# Mutating a nanobody against a URI domain protein

The target is a predicted endonuclease containing a URI domain, from Pseudomonadota; the sequence here may be just one domain of the protein. The site spans a helical face, neighbouring strands and loops near both ends of the chain.

Target sequence: MPAPTQCTAPWFVYILRCADGTLYTGITTDLPRRLIEHNETPRGARYTRPRRPVRLVYAEGHQDRAEASRREYALKALSRSAKEALIQQNSSSSDW

The binder is a nanobody of 122 residues.

Starting sequence: EVQLVESGGGVVQPGGSLRLSCAASGFTASFNTMYWYRQAAGIERELIASIPNDGGTDYADSVKGRFTISRDNSENTMYLQMNSLRAEDTGLYYCVKPIFRRGTRVSLKRVWGQGTLVTVSS

In silico complex, binder last:
């Protein structure tokens, strides 16, 4: 059997910290591309474009879109303090 | 260790053409998008083109219609065909690949080449 790749989950649920300190939650199949879109192209989100630069602070993988979407909804419903706790326990980073 | 090496820069007159190459080593990425950036003196770096492993290429408005990004995955090489060059295209051109940091699926960095200089002058 072939060795697994380093990134096998087809979907990611992620959280960005915006320049104003607010948090943004989304899903994507290509986390590096989405981060560049948020920061550097017109294809970013309406929320994040005026709040650039944004940094990746959390991500998790999921097997399909439906699972990722349900998790995204659940994360958006968390209090700010619950989101911060999640981020601290599972830190992510980008060198943007 | 991922390494990127650009080549093909040079001096060209306005209206001329150049073809840049970016040779990549140390990785195989079936889903990763690769990028061309450029930087003119005194200006922030500009993302000018992107090419995913599958799907459509994308371009900054400043180069759309004049530049074409392509890739040859069997040679781990990305190209930028630059036509109808203008003085404002002068700058250092970088290929860029975002990667996951070693030992993680959730932390990212961008790997940059050293750049290749393009000078468009009359």
């Amino acid at each position: 059997m072939p060795a697994p790749t380093q990134c096998t989950a087809p979907w990611f649920v992620y959280i960005l910290r915006c320049a104003d300190g607010t948090l943004y939650t989304g899903i994507t199949t290509d986390l590096p591309r989405r981060l560049i879109e948020h920061n550097e192209t017109p294809r970013g989100a309406r929320y994040t474009r005026p709040r650039r630069p944004v940094r990746l602070v959390y991500a998790e993988g999921h097997q399909d879109r439906a699972e990722a979407s349900r998790r995204e909804y659940a994360l958006k419903a968390l209090s700010r303090s619950a989101k911060e706790a999640l981020i601290q326990q599972n830190s992510s980073s980008s060198d943007w | 260790e991922v390494q990127l090496v650009e080549s093909g820069g040079g001096v060209v007159q306005p209206g001329g053409s150049l073809r840049l190459s970016c040779a990549a080593s140390g990785f195989t990425a079936s889903f990763n998008t690769m990028y061309w950036y450029r930087q003119a003196a005194g200006i922030e770096r500009e993302l000018i083109a992107s090419i995913p492993n599958d799907g459509g290429t994308d371009y900054a408005d400043s180069v759309k219609g004049r530049f074409t990004i392509s890739r040859d995955n069997s040679e781990n090489t990305m190209y930028l065909q630059m036509n109808s060059l203008r003085a404002e295209d002068t700058g250092l051109y970088y290929c860029v690949k975002p990667i996951f940091r070693r030992g993680t699926r959730v932390s990212l960095k961008r790997v940059w080449g050293q750049g290749t200089l393009v000078t468009v002058s009359s």

Residues are numbered sequentially along each chain, not by an antibody scheme. All structures and binding changes here are computed, not measured in a laboratory. Each variant is made from and compared with the working design, the best so far, which is initially the starting sequence.

## R101Y/R110K

If the R101Y/R110K variant were made, would it lose grip on the target?

Prediction: Yes, its grip would loosen greatly. In the binder's CDR3 loop, R101 only grazes target S93 and D95, while R110 forms a salt bridge with target E40, makes a backbone hydrogen bond to D95 and rests against W96. The variant cannot be placed reliably, and this pair alone does not show which mutation is responsible.

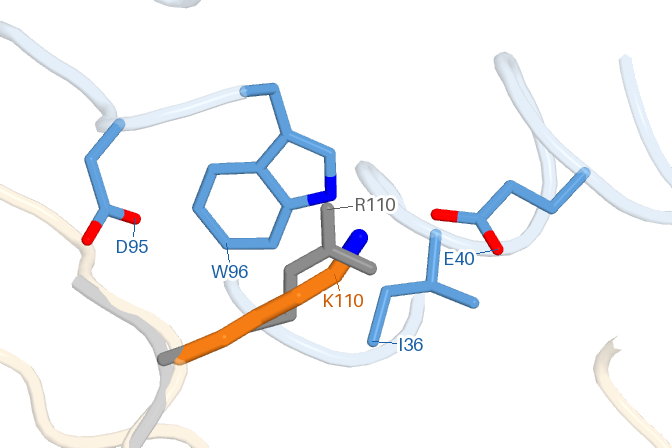
R110K on the working design's pose, with the old side chain gray, the new one orange and target I36, E40, D95 and W96 blue. Only one of the repeated predictions is pictured each time, with dashes for its possible hydrogen bonds; the text goes by what most predictions agree on, which may be fewer bonds.

## R110K

How would you characterise the impact of R110K alone on the bound state?

Prediction: The bound state is about as stable as before. Lysine keeps the positive charge and the salt bridge to target E40, trading contacts with D95 and W96 for I36 as the pose shifts. The working design stays unchanged. This points to R101Y as the likely problem in the previous pair, though the sparse contacts of R101 do not explain why.

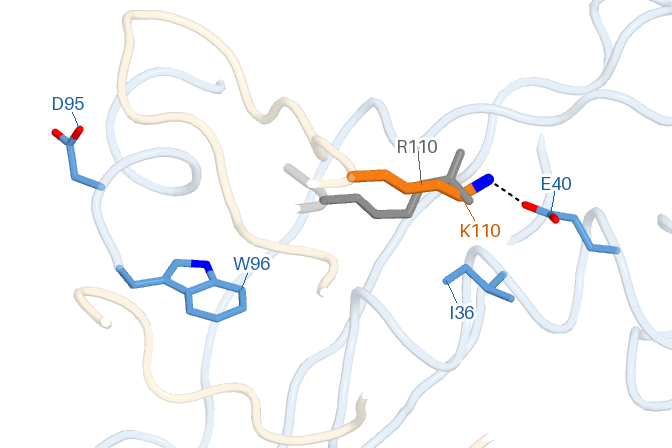
R110K beside target I36, E40, D95 and W96.

## P98M/L108W

Does P98M/L108W make the binder stick better to the target?

Prediction: No, it makes binding far worse. In CDR3, P98 touches target P32, and L108 nestles among target L31, P32, L56, S94 and W96. Two larger side chains may overcrowd this patch, but there is no dependable pose to confirm it.

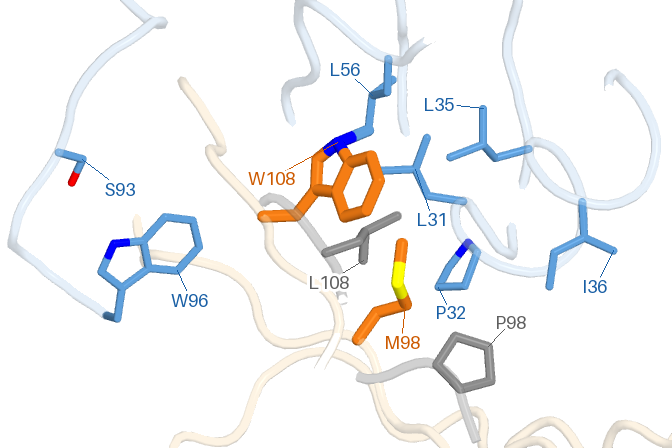
P98M/L108W with target L31, P32, L56 and W96.

## L108D

What happens to binding if we go with L108D?

Prediction: Binding gets much weaker. Aspartate puts a negative charge where the binder's leucine meets a largely hydrophobic patch, and no clear binding mode remains. The cost of stripping water from that charge is a likely cause.

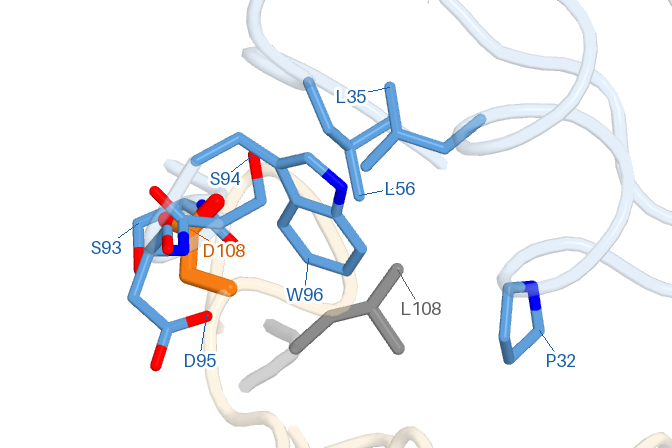
L108D on the working design's pose, near target P32, L35, L56 and W96.

## D58V/R110H

Would the binder lose its grip with D58V/R110H?

Prediction: Yes, its grip would loosen sharply. Binder D58, in CDR2, pairs with target R43, and binder R110 with target E40. Valine is uncharged and histidine mostly so, which probably removes both salt bridges, although the variant's placement is uncertain.

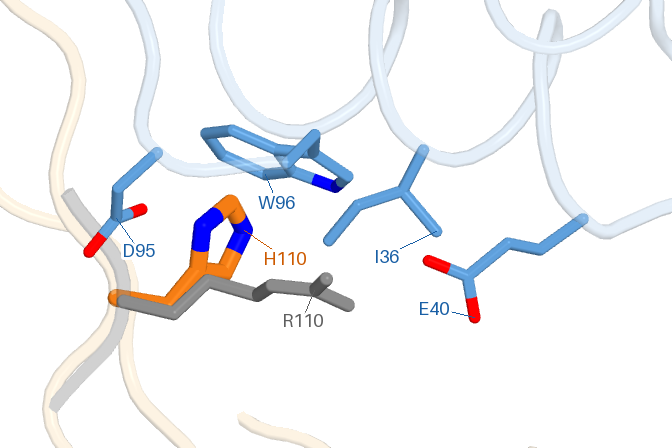
R110H on the working design's pose, near target I36, E40, D95 and W96.

## R105L

How does R105L affect the bound state?

Prediction: The bound state is strongly destabilised. R105, in CDR3, merely brushes target Q6, yet the leucine variant finds no convincing fit. That faint contact does not account for so large a loss.

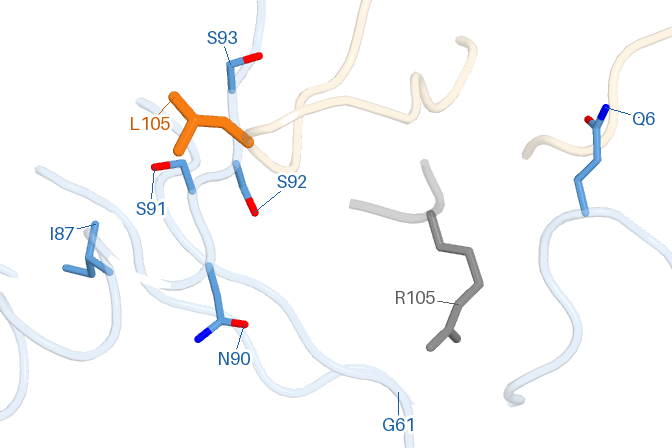
R105L on the working design's pose, near target Q6, N90, S91 and S92.

## Y35F/R110L

In your view, does Y35F/R110L help the binder stick?

Prediction: No, binding becomes far worse. Y35, in CDR1, lies against target I36, and phenylalanine keeps its ring while dropping the hydroxyl. Leucine at binder position 110 cannot form a salt bridge with target E40. That seems the harsher change, but the two are not separated and the resulting pose is unreliable.

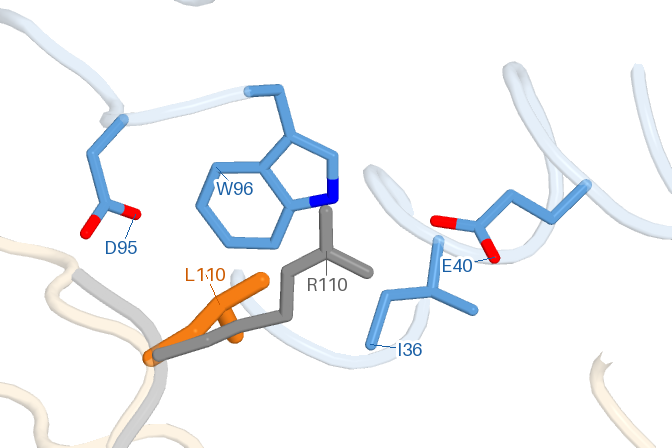
R110L on the working design's pose, near target I36, E40, D95 and W96.

## Y35I/R110N

What happens to binding with Y35I/R110N?

Prediction: It weakens greatly. The binder gives up both the aromatic ring facing target I36 and the long, positive side chain reaching target E40. Either loss could matter, and no trustworthy complex emerges to distinguish them.

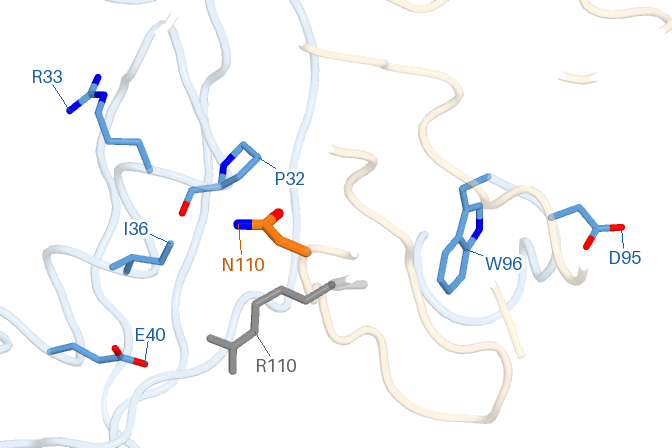
R110N with target I36, E40, D95 and W96.

## T33R/Y35P

If T33R/Y35P were made, would the binder's grip loosen?

Prediction: Yes, by a wide margin. Binder T33, in CDR1, skims target D30 and R33, so an arginine there might be repelled by the target's own. Proline removes the ring that meets target I36 and may distort the binder's backbone. Without a settled pose, both ideas remain conjecture.

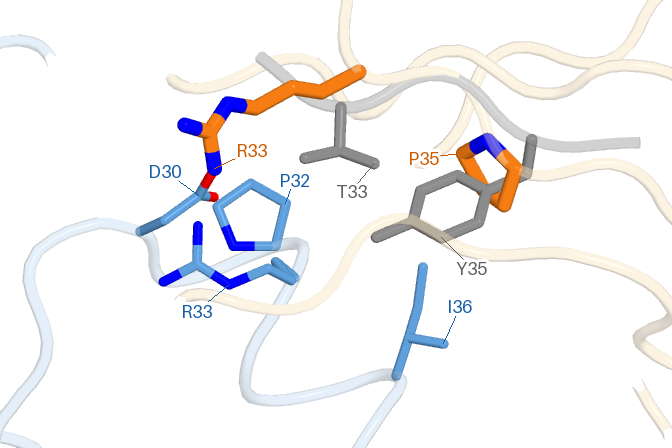
T33R/Y35P with target D30, P32, R33 and I36.

## Y35G/S107A

What is the impact of Y35G/S107A on the bound state?

Prediction: The bound state is destabilised. Glycine leaves no side chain to cover target I36, and alanine lacks the hydroxyl through which S107, in CDR3, bonds to the backbone of target S93. Both losses may contribute, though the new arrangement is unclear.

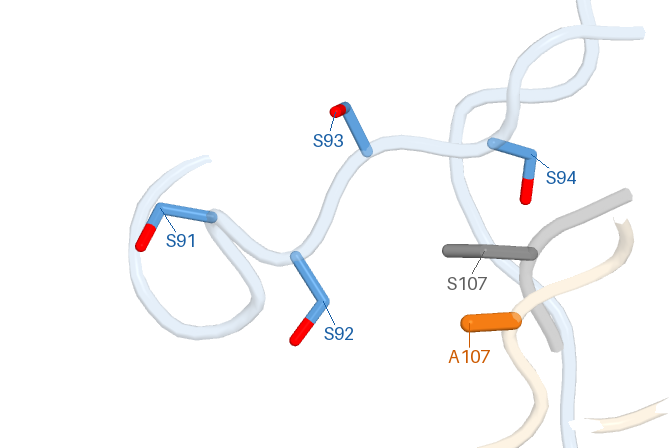
S107A beside target S91, S92, S93 and S94.

## L108I/R110K

Does L108I/R110K make the binder stick better?

Prediction: Yes, it improves binding, and this variant becomes the working design. Binder I108 keeps all of leucine's partners, including backbone hydrogen bonds with target S93 and D95. Binder K110 retains target E40, D95 and W96 and adds I36. Since R110K alone is neutral, isoleucine's differently branched shape probably helps, by itself or together with the lysine.

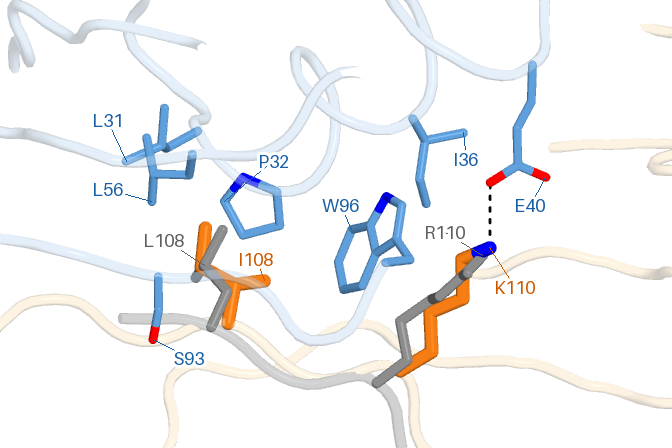
L108I/R110K among target L31, P32, I36, E40, L56 and W96.

## D58Y/V106G

What happens to binding if we choose D58Y/V106G?

Prediction: Binding gets much weaker. Tyrosine cannot replace the binder's salt bridge to target R43. V106, in CDR3, touches target A59 and shares a backbone hydrogen bond with S93; glycine removes the side chain and may make the loop too flexible. The variant has no well-defined position on the target.

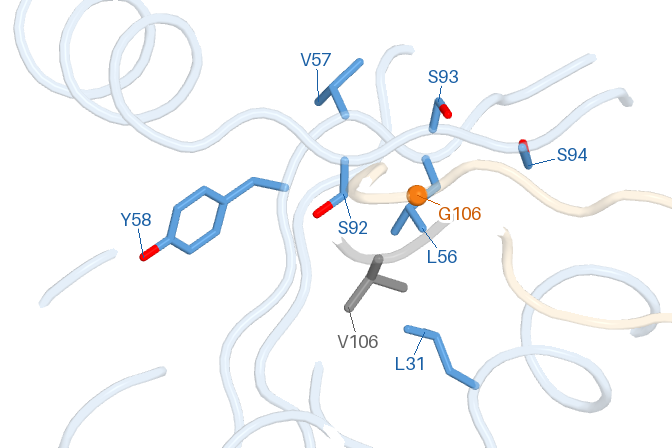
V106G on the working design's pose, near target L56, V57, Y58 and S93.

## T33N/P98N

Would a T33N/P98N variant lose grip on the target?

Prediction: Yes, its grip would loosen severely. Binder T33 has only glancing contact with target D30 and R33, whereas binder P98 sits against target P32. Exchanging a rigid, nonpolar proline for asparagine may unsettle CDR3, but its effect is not isolated and the pose is doubtful.

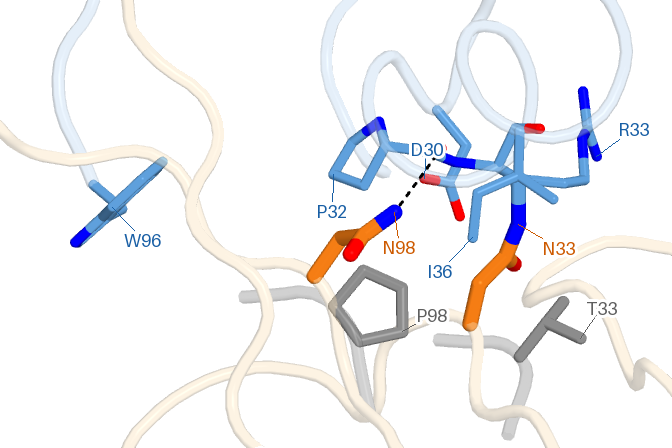
T33N/P98N with target D30, P32, R33, I36 and W96.

## V106H

How would you describe the effect of V106H on the bound state?

Prediction: The bound state is stabilised, and V106H joins the working design. Histidine preserves the contacts with target A59 and S93 and adds a backbone hydrogen bond to target S92. The larger ring may seat the loop better against the target's C-terminal tail.

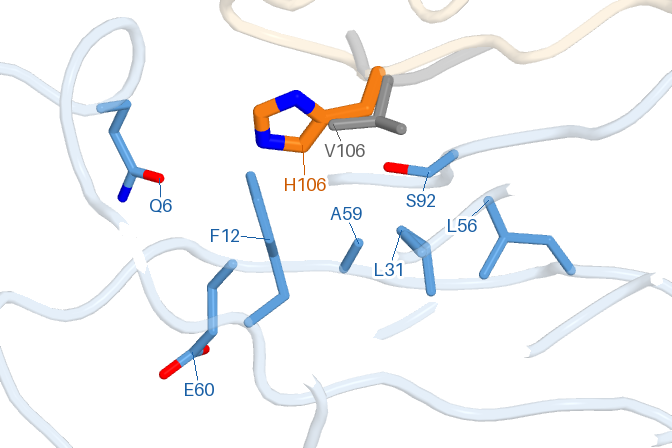
V106H with target F12, L56, A59 and S92.

## P52E/H106W

Would you expect P52E/H106W to make the binder stick better?

Prediction: Yes, binding improves, and both mutations are carried forward. In CDR2, P52 scarcely reaches target R33, whereas E52 forms a salt bridge with it. Binder W106 leaves target A59 and S93, spreads across L56, V57, Y58 and S92, and hydrogen bonds to N90. Together these gains appear to outweigh losses elsewhere, including hydrogen bonds from binder R105 to target Q89 and S91.

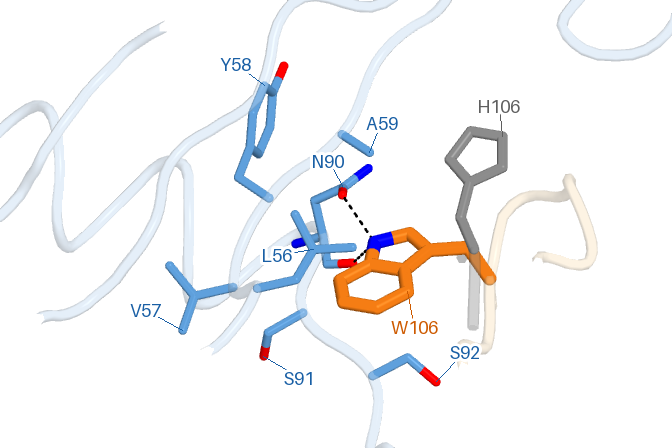
H106W with target L56, V57, Y58, A59, N90 and S92.

## F100I

What becomes of binding with F100I?

Prediction: It gets far weaker. F100, in CDR3, spans target F12, L31 and P32, but isoleucine reaches only F12. Nearby binder R102 also loses its hold on target A9 and F12. The broad aromatic ring seems both to cover this hydrophobic patch and to support the loop.

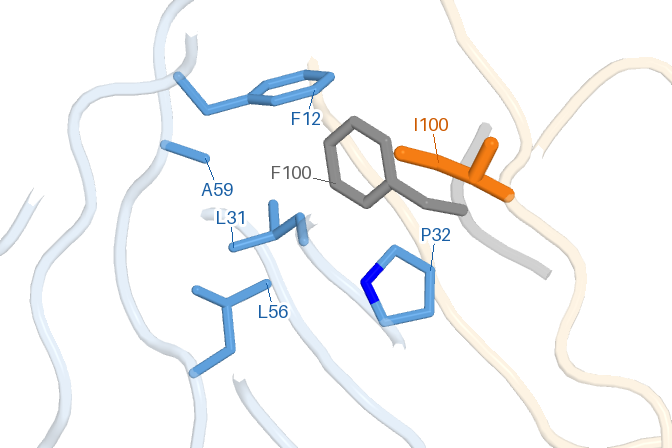
F100I with target F12, L31 and P32.

## W106Y

If W106Y were made, would the binder lose grip?

Prediction: Yes, its grip would loosen. Tyrosine meets target F12, A59 and E60 and bonds to the backbone of G61, abandoning tryptophan's contacts with L56, V57, Y58, N90 and S92. Tryptophan's wider ring system probably suits this surface better.

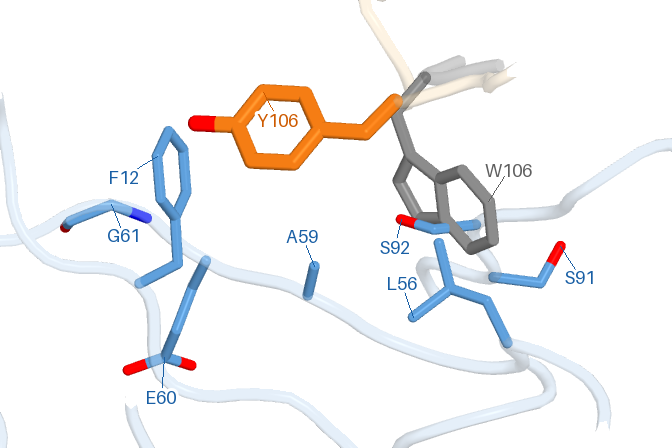
W106Y with target F12, L56, A59, E60 and G61.

## K109W

How would you characterise the bound state after K109W?

Prediction: It is greatly destabilised. Both side chains at this CDR3 position touch target D95, but tryptophan offers no positive charge to complement it. Binder P98 also loses target W96, and binder R102 loses target A9 and F12, suggesting a wider disturbance of the loop.

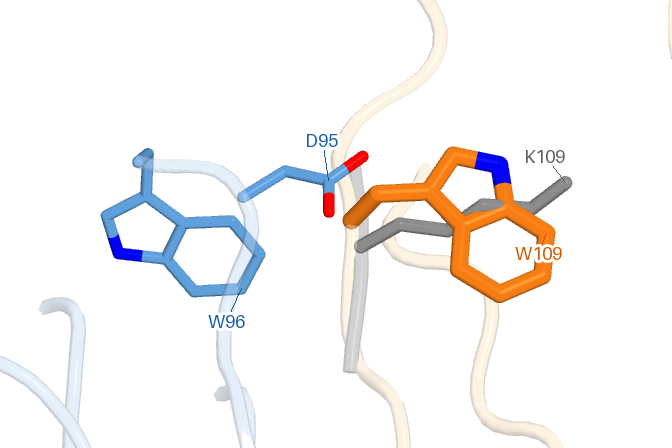
K109W beside target D95 and W96.

## P52E/V106W/L108I/R110K

The best design overall is the working design reached with P52E/H106W. It differs from the start at four positions and is predicted to bind far better, with a confidently modelled interface.

Final sequence: EVQLVESGGGVVQPGGSLRLSCAASGFTASFNTMYWYRQAAGIERELIASIENDGGTDYADSVKGRFTISRDNSENTMYLQMNSLRAEDTGLYYCVKPIFRRGTRWSIKKVWGQGTLVTVSS

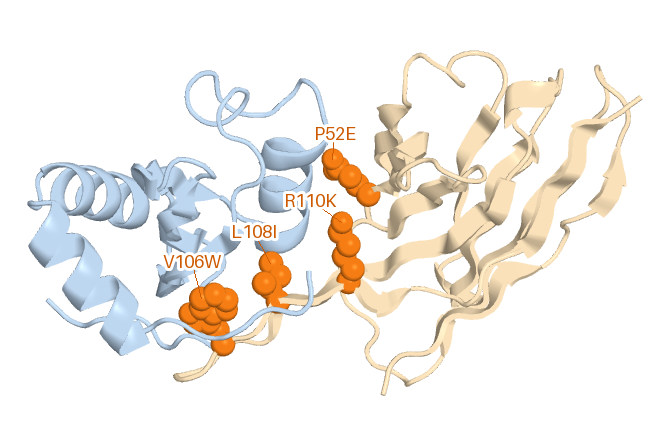
The whole final complex, with the target pale blue, the binder pale orange and side chains that differ from the start as orange spheres.

What does this target want from a binder?

The predictions favor a CDR3 that covers the target's hydrophobic patch with well-matched shapes: phenylalanine at 100 against target F12, L31 and P32, tryptophan at 106 along L56 to Y58, and isoleucine at 108 between P32, L56 and W96. Backbone hydrogen bonds tie this loop to the target's tail, while binder Y35, Y37 and P98 rest on the helical face.

Around that core they favor complementary charges, with binder E52 and D58 facing target R33 and R43, binder K109 beside target D95, and lysine or arginine at 110 reaching target E40.

They disfavor aspartate at binder position 108, smaller replacements for F100 or W106, and hydrophobic substitutes for R105, K109 and probably R101. Variants that alter binder T33, Y35, D58 or P98, or remove the charge at 110, also fare poorly, though that evidence comes only from paired mutations.